# Mutating a minibinder against acyl carrier protein

The target is a bacterial acyl carrier protein, the small acidic protein that carries growing chains during fatty acid synthesis.

Target sequence: MSVEEKVKKIIAEKLGVDLSEVVPEASFVNDLGADSLDLVELIMTMEEEFEIEISDDDAEKLVTVKDAIDFINSH

Starting minibinder, 91 residues: MIEEIKRILGKPELSQRNAHRVLALQIAVHQQEHRKPEPDPDILEELVSLLERFIELVEEFFTAEELRRPRFRYTEIARFLIRRTRRLAAQ

Structure prediction before any mutation:
Amino acid sequence: MSVEEKVKKIIAEKLGVDLSEVVPEASFVNDLGADSLDLVELIMTMEEEFEIEISDDDAEKLVTVKDAIDFINSH
Amino acid sequence: MIEEIKRILGKPELSQRNAHRVLALQIAVHQQEHRKPEPDPDILEELVSLLERFIELVEEFFTAEELRRPRFRYTEIARFLIRRTRRLAAQ
């Protein structure tokens, strides 16, 4: 499974949205209905799944699905 | 935000709605301190204490199965925040 596919699956599962809604331009908060708890859980899950560390500064920059995919691909 | 966290945690029970709200407030406190040039160590220490109390209450009022569901991983998230808050305090 590709990074993009893994990231989309994590987002759909954790936010309780259909996978078809998880498009690159979708904002976690504005489009997918994420609250602050959801965002922390997404960060935590991505760190676990991809065995990376996501700083507080980097986490603040992850606004859209594409942002998350790009972050994982560059780390 | 700390006063509201204390008010909710002082209640005789902890509902799922209030657990979610308290944890959201604790996240907001952490974020406010992170954005400061010089985070307040007294606030960070109190936040850790409140997160520890929150974990105790969640474990008293929710089952392990409930806590494994999406949007119910309250204790895991709280422990994550304790680590991040302690890291911020050590800077």

The site centers on a target helix bearing hydrophobic Leu37, Val40 and Met44. Around them lie acidic residues, including Asp35, Asp38, Glu41, Glu47, Glu53, Asp56, Asp57 and Glu60. The binder faces this surface with its second and fourth helices.

All structures and binding effects here are computed predictions, and none has been measured. Each candidate mutates the parent sequence, meaning the best binder so far.

## L23Y

Binder Leu23 rests against target Leu37. With L23Y applied, predicted binding is greatly reduced. No reliable complex emerges, perhaps because tyrosine is too bulky here.

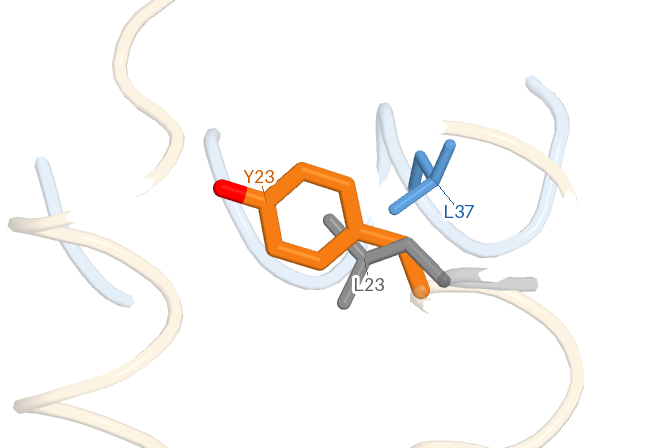
L23Y beside target Leu37, with the old side chain gray, the new one orange and target residues blue. In every panel, a dashed line is a polar contact in that particular model; some don't hold up in repeat predictions, and the text doesn't count them.

## R35E + R73Q

Binder Arg35 forms a salt bridge with target Glu60, while binder Arg73 pairs with target Glu41 and Glu48, near Lys14. With both mutations, the modelled complex seems more loosely bound. Its geometry is uncertain, but giving up two positive charges and adding a negative one probably suits this acidic surface poorly.

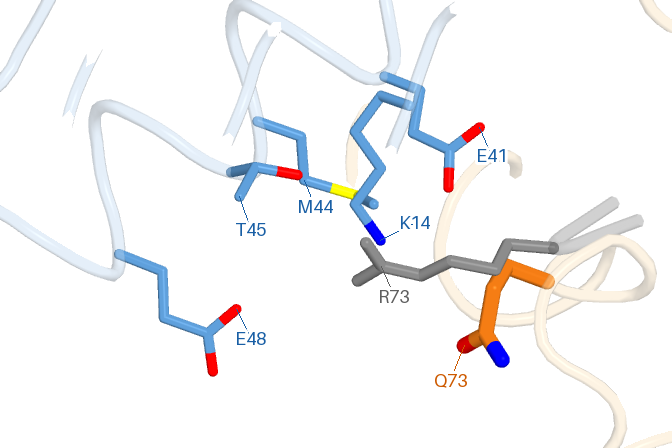
R73Q with target Lys14, Glu41 and Glu48.

## F80L + R84E

Binder Phe80 covers target Val40, Met44 and Glu47. Binder Arg84 bridges target Glu47 and Asp56 and hydrogen-bonds to the Ile54 backbone. When both mutations enter the parent sequence, predicted binding declines sharply. The binder cannot be placed reliably. Repulsion of the new glutamate is plausible, though the lost ring may also matter.

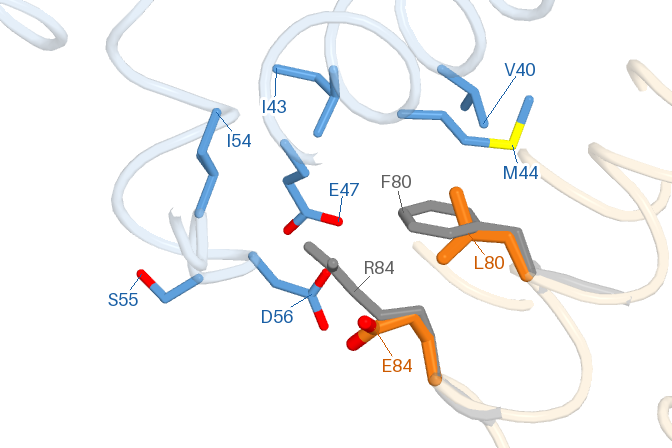
F80L + R84E overlaid on the parent pose, with target Val40, Met44, Glu47 and Asp56.

## H30Y

Binder His30 hydrogen-bonds to target Asp56. Should H30Y be adopted, the target is expected to be held much more tightly.

Tyrosine keeps the hydrogen bond and also lies against Asp56, so its larger ring probably adds packing without sacrificing a polar partner. Elsewhere, binder Phe72 gains contact with target Leu37 and Asp38, and binder Ile77 with target Val40. H30Y joins the parent sequence.

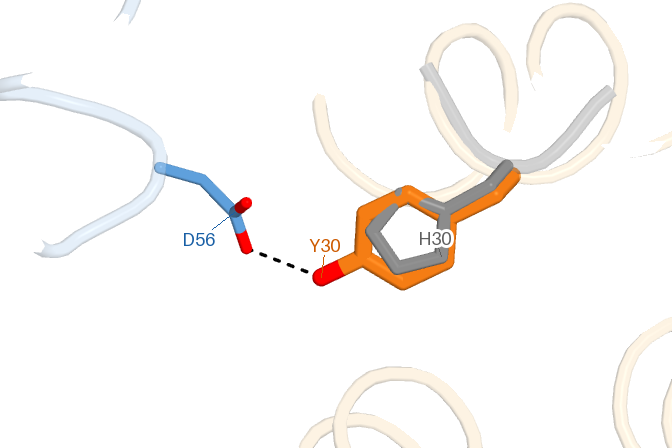
H30Y with target Asp56.

## R73W + F80H

Binder Arg73 now engages target Thr45 as well as Glu41 and Glu48, and binder Phe80 covers target Val40 and Met44. Computed affinity with this pair: much worse. No dependable structure results, and lost salt bridges and poorer hydrophobic packing could both contribute.

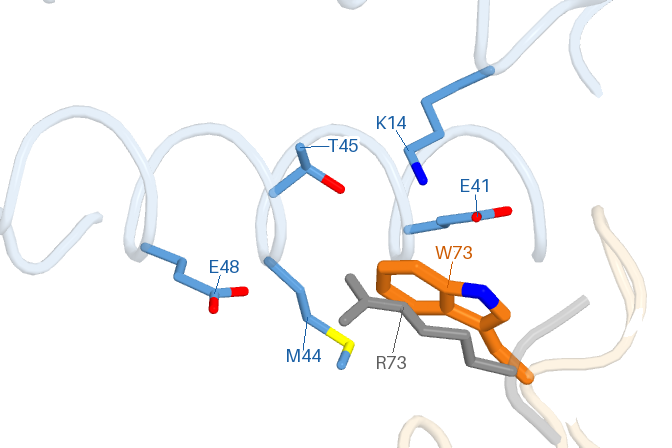
R73W with target Glu41, Thr45 and Glu48.

## L23A

This mutation shortens binder Leu23, which touches target Leu37. With L23A applied, binding is presumably much reduced. Alanine still reaches Leu37, as binder Ile77 now does, but binder Phe72 loses its contacts. The smaller side chain may alter the surrounding packing.

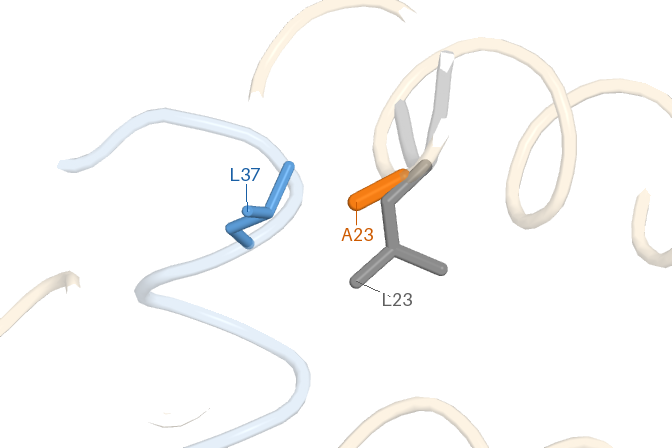
L23A with target Leu37.

## F80H

Binder Phe80 sits on target Val40 and Met44. With F80H alone, the modelled complex seems more loosely bound. Histidine retains only Met44, suggesting that a smaller, more polar ring covers this hydrophobic patch less well.

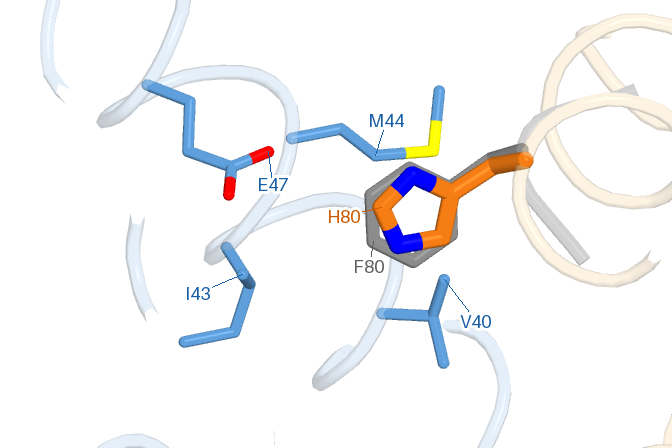
F80H with target Val40, Ile43, Met44 and Glu47.

## A24D + R87M

Binder Ala24 grazes target Ser36 and Leu37, and binder Arg87 pairs with target Glu53. When both mutations are introduced, predicted binding declines. The aspartate hydrogen-bonds to Ser36, but methionine finds no lasting partner, and binder Arg73 loses its bridge to target Glu48. One hydrogen bond probably cannot repay the lost charge attraction.

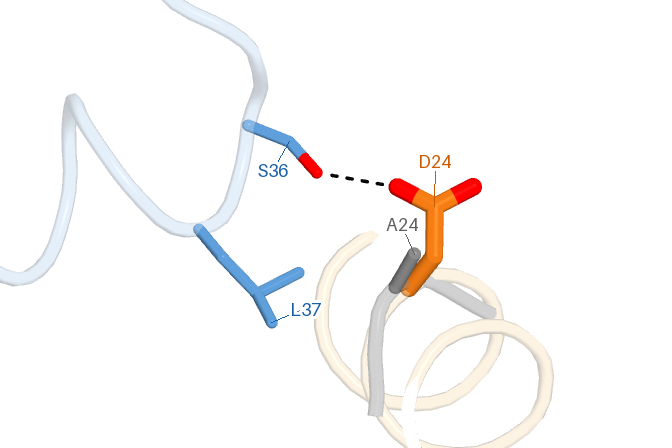
A24D with target Ser36 and Leu37.

## I77R

Binder Ile77 nestles against target Val40 and Met44. Should I77R be adopted, the target is expected to be held far more weakly. No trustworthy arrangement is found. Even on an acidic target, a long, charged side chain probably fits badly among nonpolar neighbors.

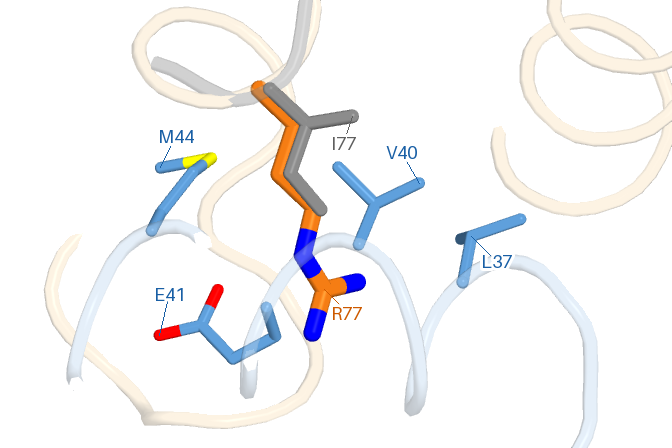
I77R overlaid on the parent pose, with target Leu37, Val40, Glu41 and Met44.

## L23D + F72Y

Binder Leu23 and Phe72 both touch target Leu37, and Phe72 also meets target Asp38. Predicted affinity for this candidate: much worse. The binding geometry is unresolved. Burying a charge against leucine is likely costly, although the tyrosine's effect cannot be separated.

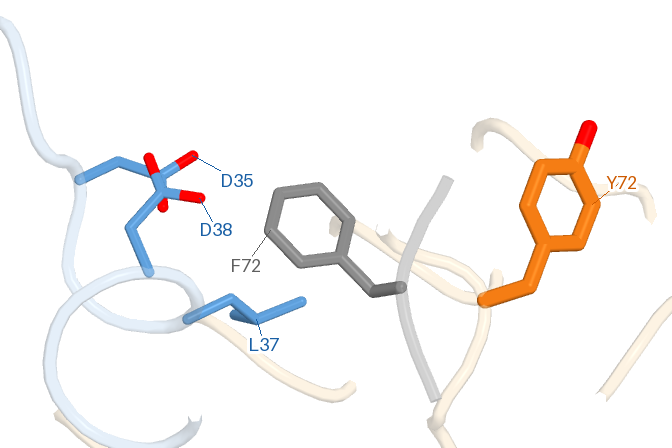
F72Y with target Asp35, Leu37 and Asp38.

## R35Y + Y74W

Binder Arg35 pairs with target Glu60, and binder Tyr74 leans on target Leu37. With both mutations applied, binding is presumably reduced. The new tyrosine touches and hydrogen-bonds to Glu60, tryptophan only brushes Leu37, and binder Phe72 disengages. Both charge pairing and packing may suffer.

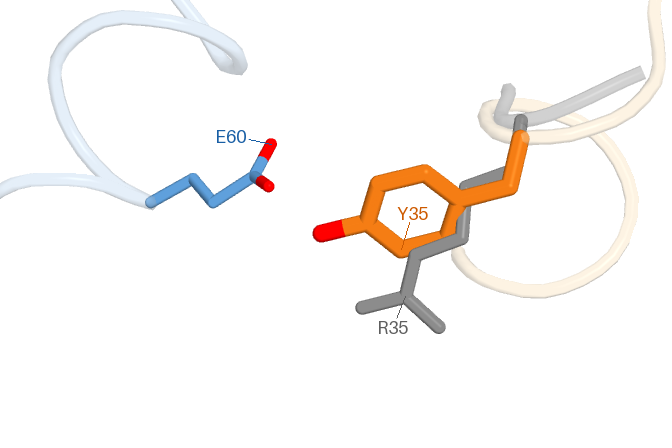
R35Y with target Glu60.

## I27V + Y30M

Binder Ile27 spans target Ser36, Leu37 and Val40, while binder Tyr30 holds target Asp56. With this pair, the modelled complex seems far more loosely bound. Valine keeps only Val40, and methionine makes no stable contact. Either loss could be responsible, and new contacts from binder Arg71 to target Lys14 and Leu15 apparently do not compensate.

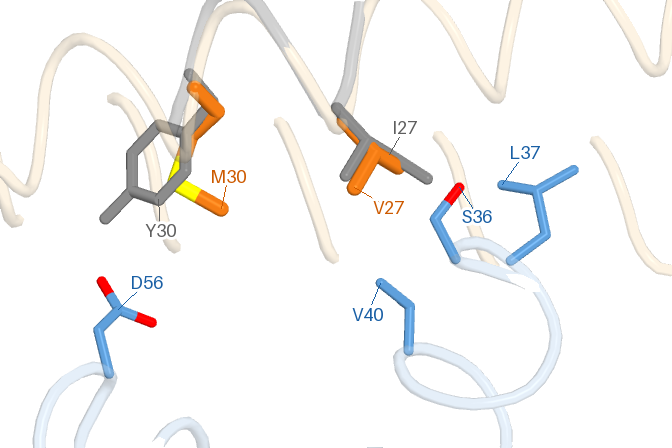
I27V + Y30M with target Ser36, Leu37, Val40 and Asp56.

## R35Y

Here only binder Arg35, the partner of target Glu60, changes. When R35Y enters the parent sequence, predicted binding declines. Tyrosine again offers Glu60 packing and a hydrogen bond, with no changes elsewhere, which suggests that the salt bridge is worth more.

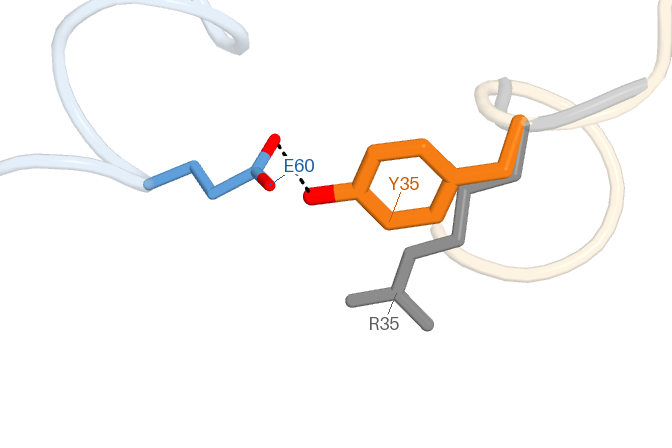
R35Y beside target Glu60.

## I77L

Binder Ile77 contacts target Val40 and Met44. Should its isomer leucine be adopted, the target is expected to be held more weakly. Leucine keeps both contacts and adds target Glu41, but binder Arg73 stops packing against that glutamate, and binder Tyr74 leaves target Leu37. The different branching may disturb these neighbors.

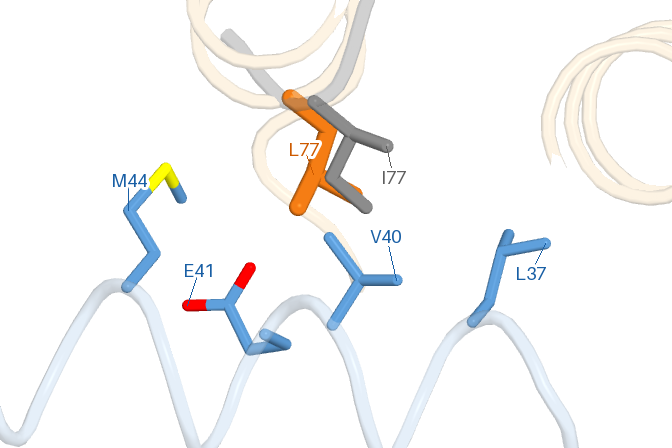
I77L with target Leu37, Val40, Glu41 and Met44.

## L23S + H34I

Binder Leu23 touches target Leu37, while binder His34 lies against target Asp56 and hydrogen-bonds to Asp57. Computed affinity with both mutations: about the same.

Serine still meets Leu37 and isoleucine meets Asp56, but the hydrogen bond and the contacts of binder Phe72 disappear. These contacts do not explain the contrast with L23A. H34I might offset a cost of L23S, but neither is tested alone, and the pair is not carried forward.

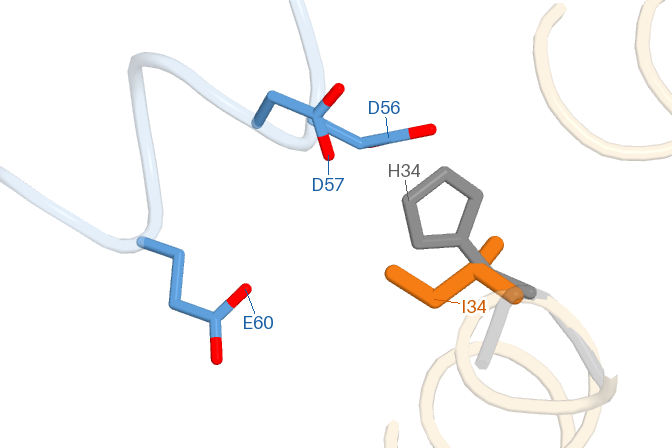
H34I with target Asp56, Asp57 and Glu60.

## R73I

Binder Arg73 bridges target Glu41 and Glu48 and hydrogen-bonds to Thr45, close to the target's positive Lys14. With R73I applied, predicted binding is greatly reduced. No convincing complex forms, suggesting that arginine's polar contacts outweigh any repulsion from the lysine.

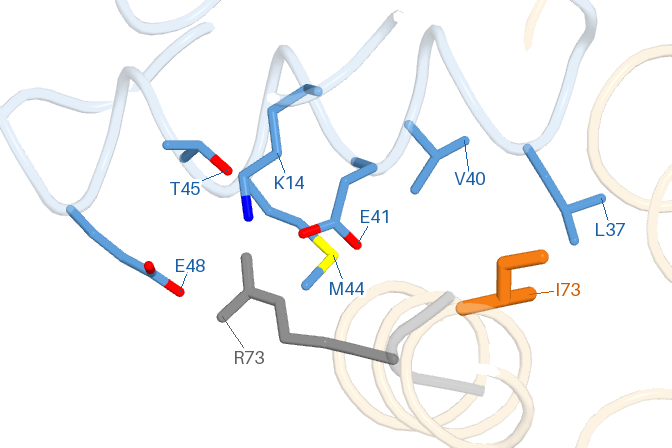
R73I overlaid on the parent pose, with target Lys14, Glu41, Thr45 and Glu48.

## H20V + R35K

Binder His20 hydrogen-bonds to target Asp35 and touches Leu37, while binder Arg35 pairs with target Glu60. With these mutations, the modelled complex seems much more loosely bound. Valine keeps only Leu37, which binder Tyr74 no longer touches. Lysine has no steady partner despite its charge, perhaps because it is shorter than arginine. Each mutation's share is unknown.

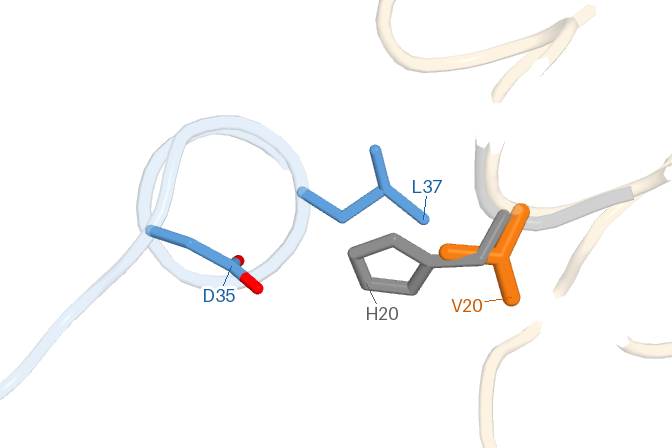
H20V with target Asp35 and Leu37.

## E76S + A89L

Binder Glu76 sits near the likewise negative target Glu48, and binder Ala89 has no lasting target contact. When both mutations are introduced, predicted binding improves greatly.

Serine just grazes target Met44, and leucine makes no steady contact. Binder Arg73 moves away from target Lys14 and pairs with Asp38. It and binder Ile77 gain contact with target Leu37, while binder Phe72 disengages. Relief of charge repulsion is a likely reason, though an indirect contribution from A89L cannot be excluded. Both mutations join the parent sequence.

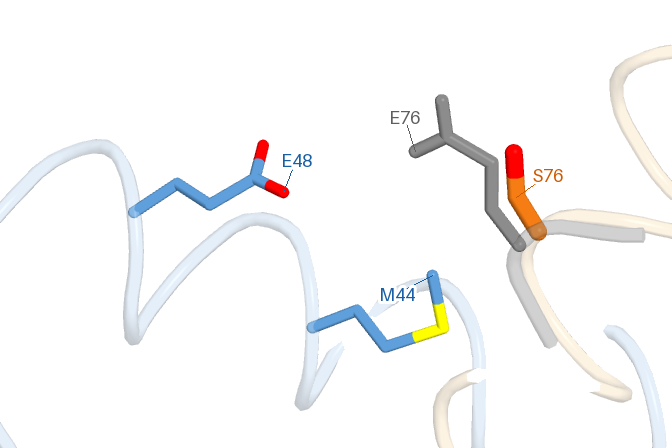
E76S with target Met44 and Glu48.

## H20V + R84S

Binder His20 engages target Asp35 and Leu37, and binder Arg84 links target Glu47, Asp56 and the Ile54 backbone. Should this pair be adopted, the target is expected to be held far more weakly. The binder's placement becomes uncertain, plausibly because both helices lose polar anchors.

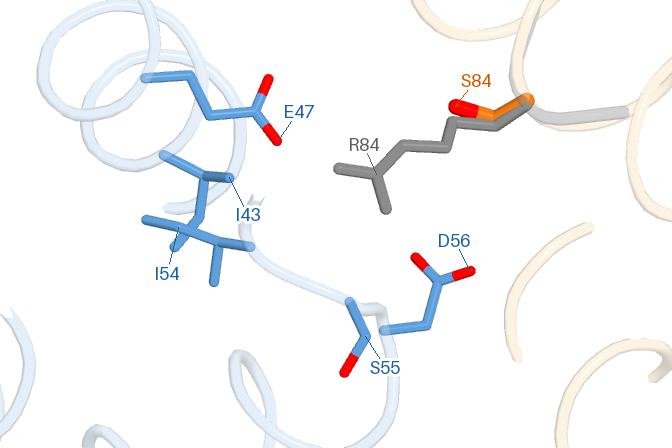
R84S overlaid on the parent pose, with target Glu47, Ile54 and Asp56.

## H30Y + E76S + A89L

The best design carries these three mutations. It has a confidently modelled interface and is predicted to bind far better than the starting minibinder.

Final sequence: MIEEIKRILGKPELSQRNAHRVLALQIAVYQQEHRKPEPDPDILEELVSLLERFIELVEEFFTAEELRRPRFRYTSIARFLIRRTRRLLAQ

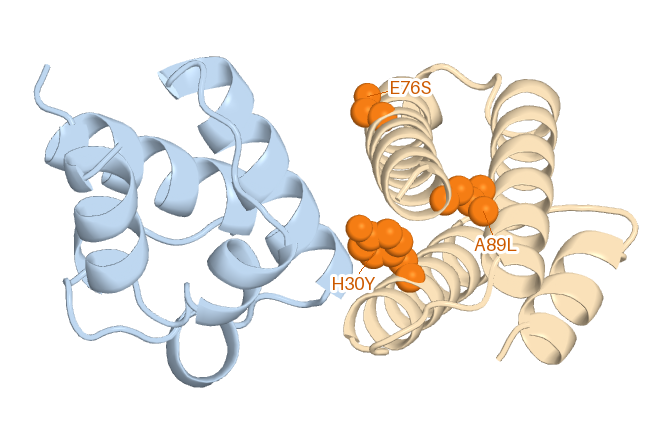
The final complex, with the target pale blue, the binder pale orange and the H30Y, E76S and A89L side chains as orange spheres.

## What this target wants from a binder

The predictions favor a hydrophobic center, with binder Leu23, Ile27, Tyr74, Ile77 and Phe80 covering target Leu37, Val40 and Met44. Shape appears to matter, since even leucine at position 77 scores worse.

Around that center, they favor binder arginines facing target acids: Arg35 with Glu60, Arg73 with Asp38 and Glu41, Arg84 with Glu47 and Asp56, and Arg87 with Glu53. Single mutations support the first two, while evidence for the others comes from paired changes. They also favor rings that both pack and hydrogen-bond, clearly binder Tyr30 at target Asp56 and possibly binder His20 at target Asp35.

A small neutral residue looks preferable to glutamate at binder position 76, although that change is seen only alongside A89L. Overall, the predictions argue against placing acids opposite the target's acids, putting charge into the hydrophobic center, or replacing salt-bridging arginines.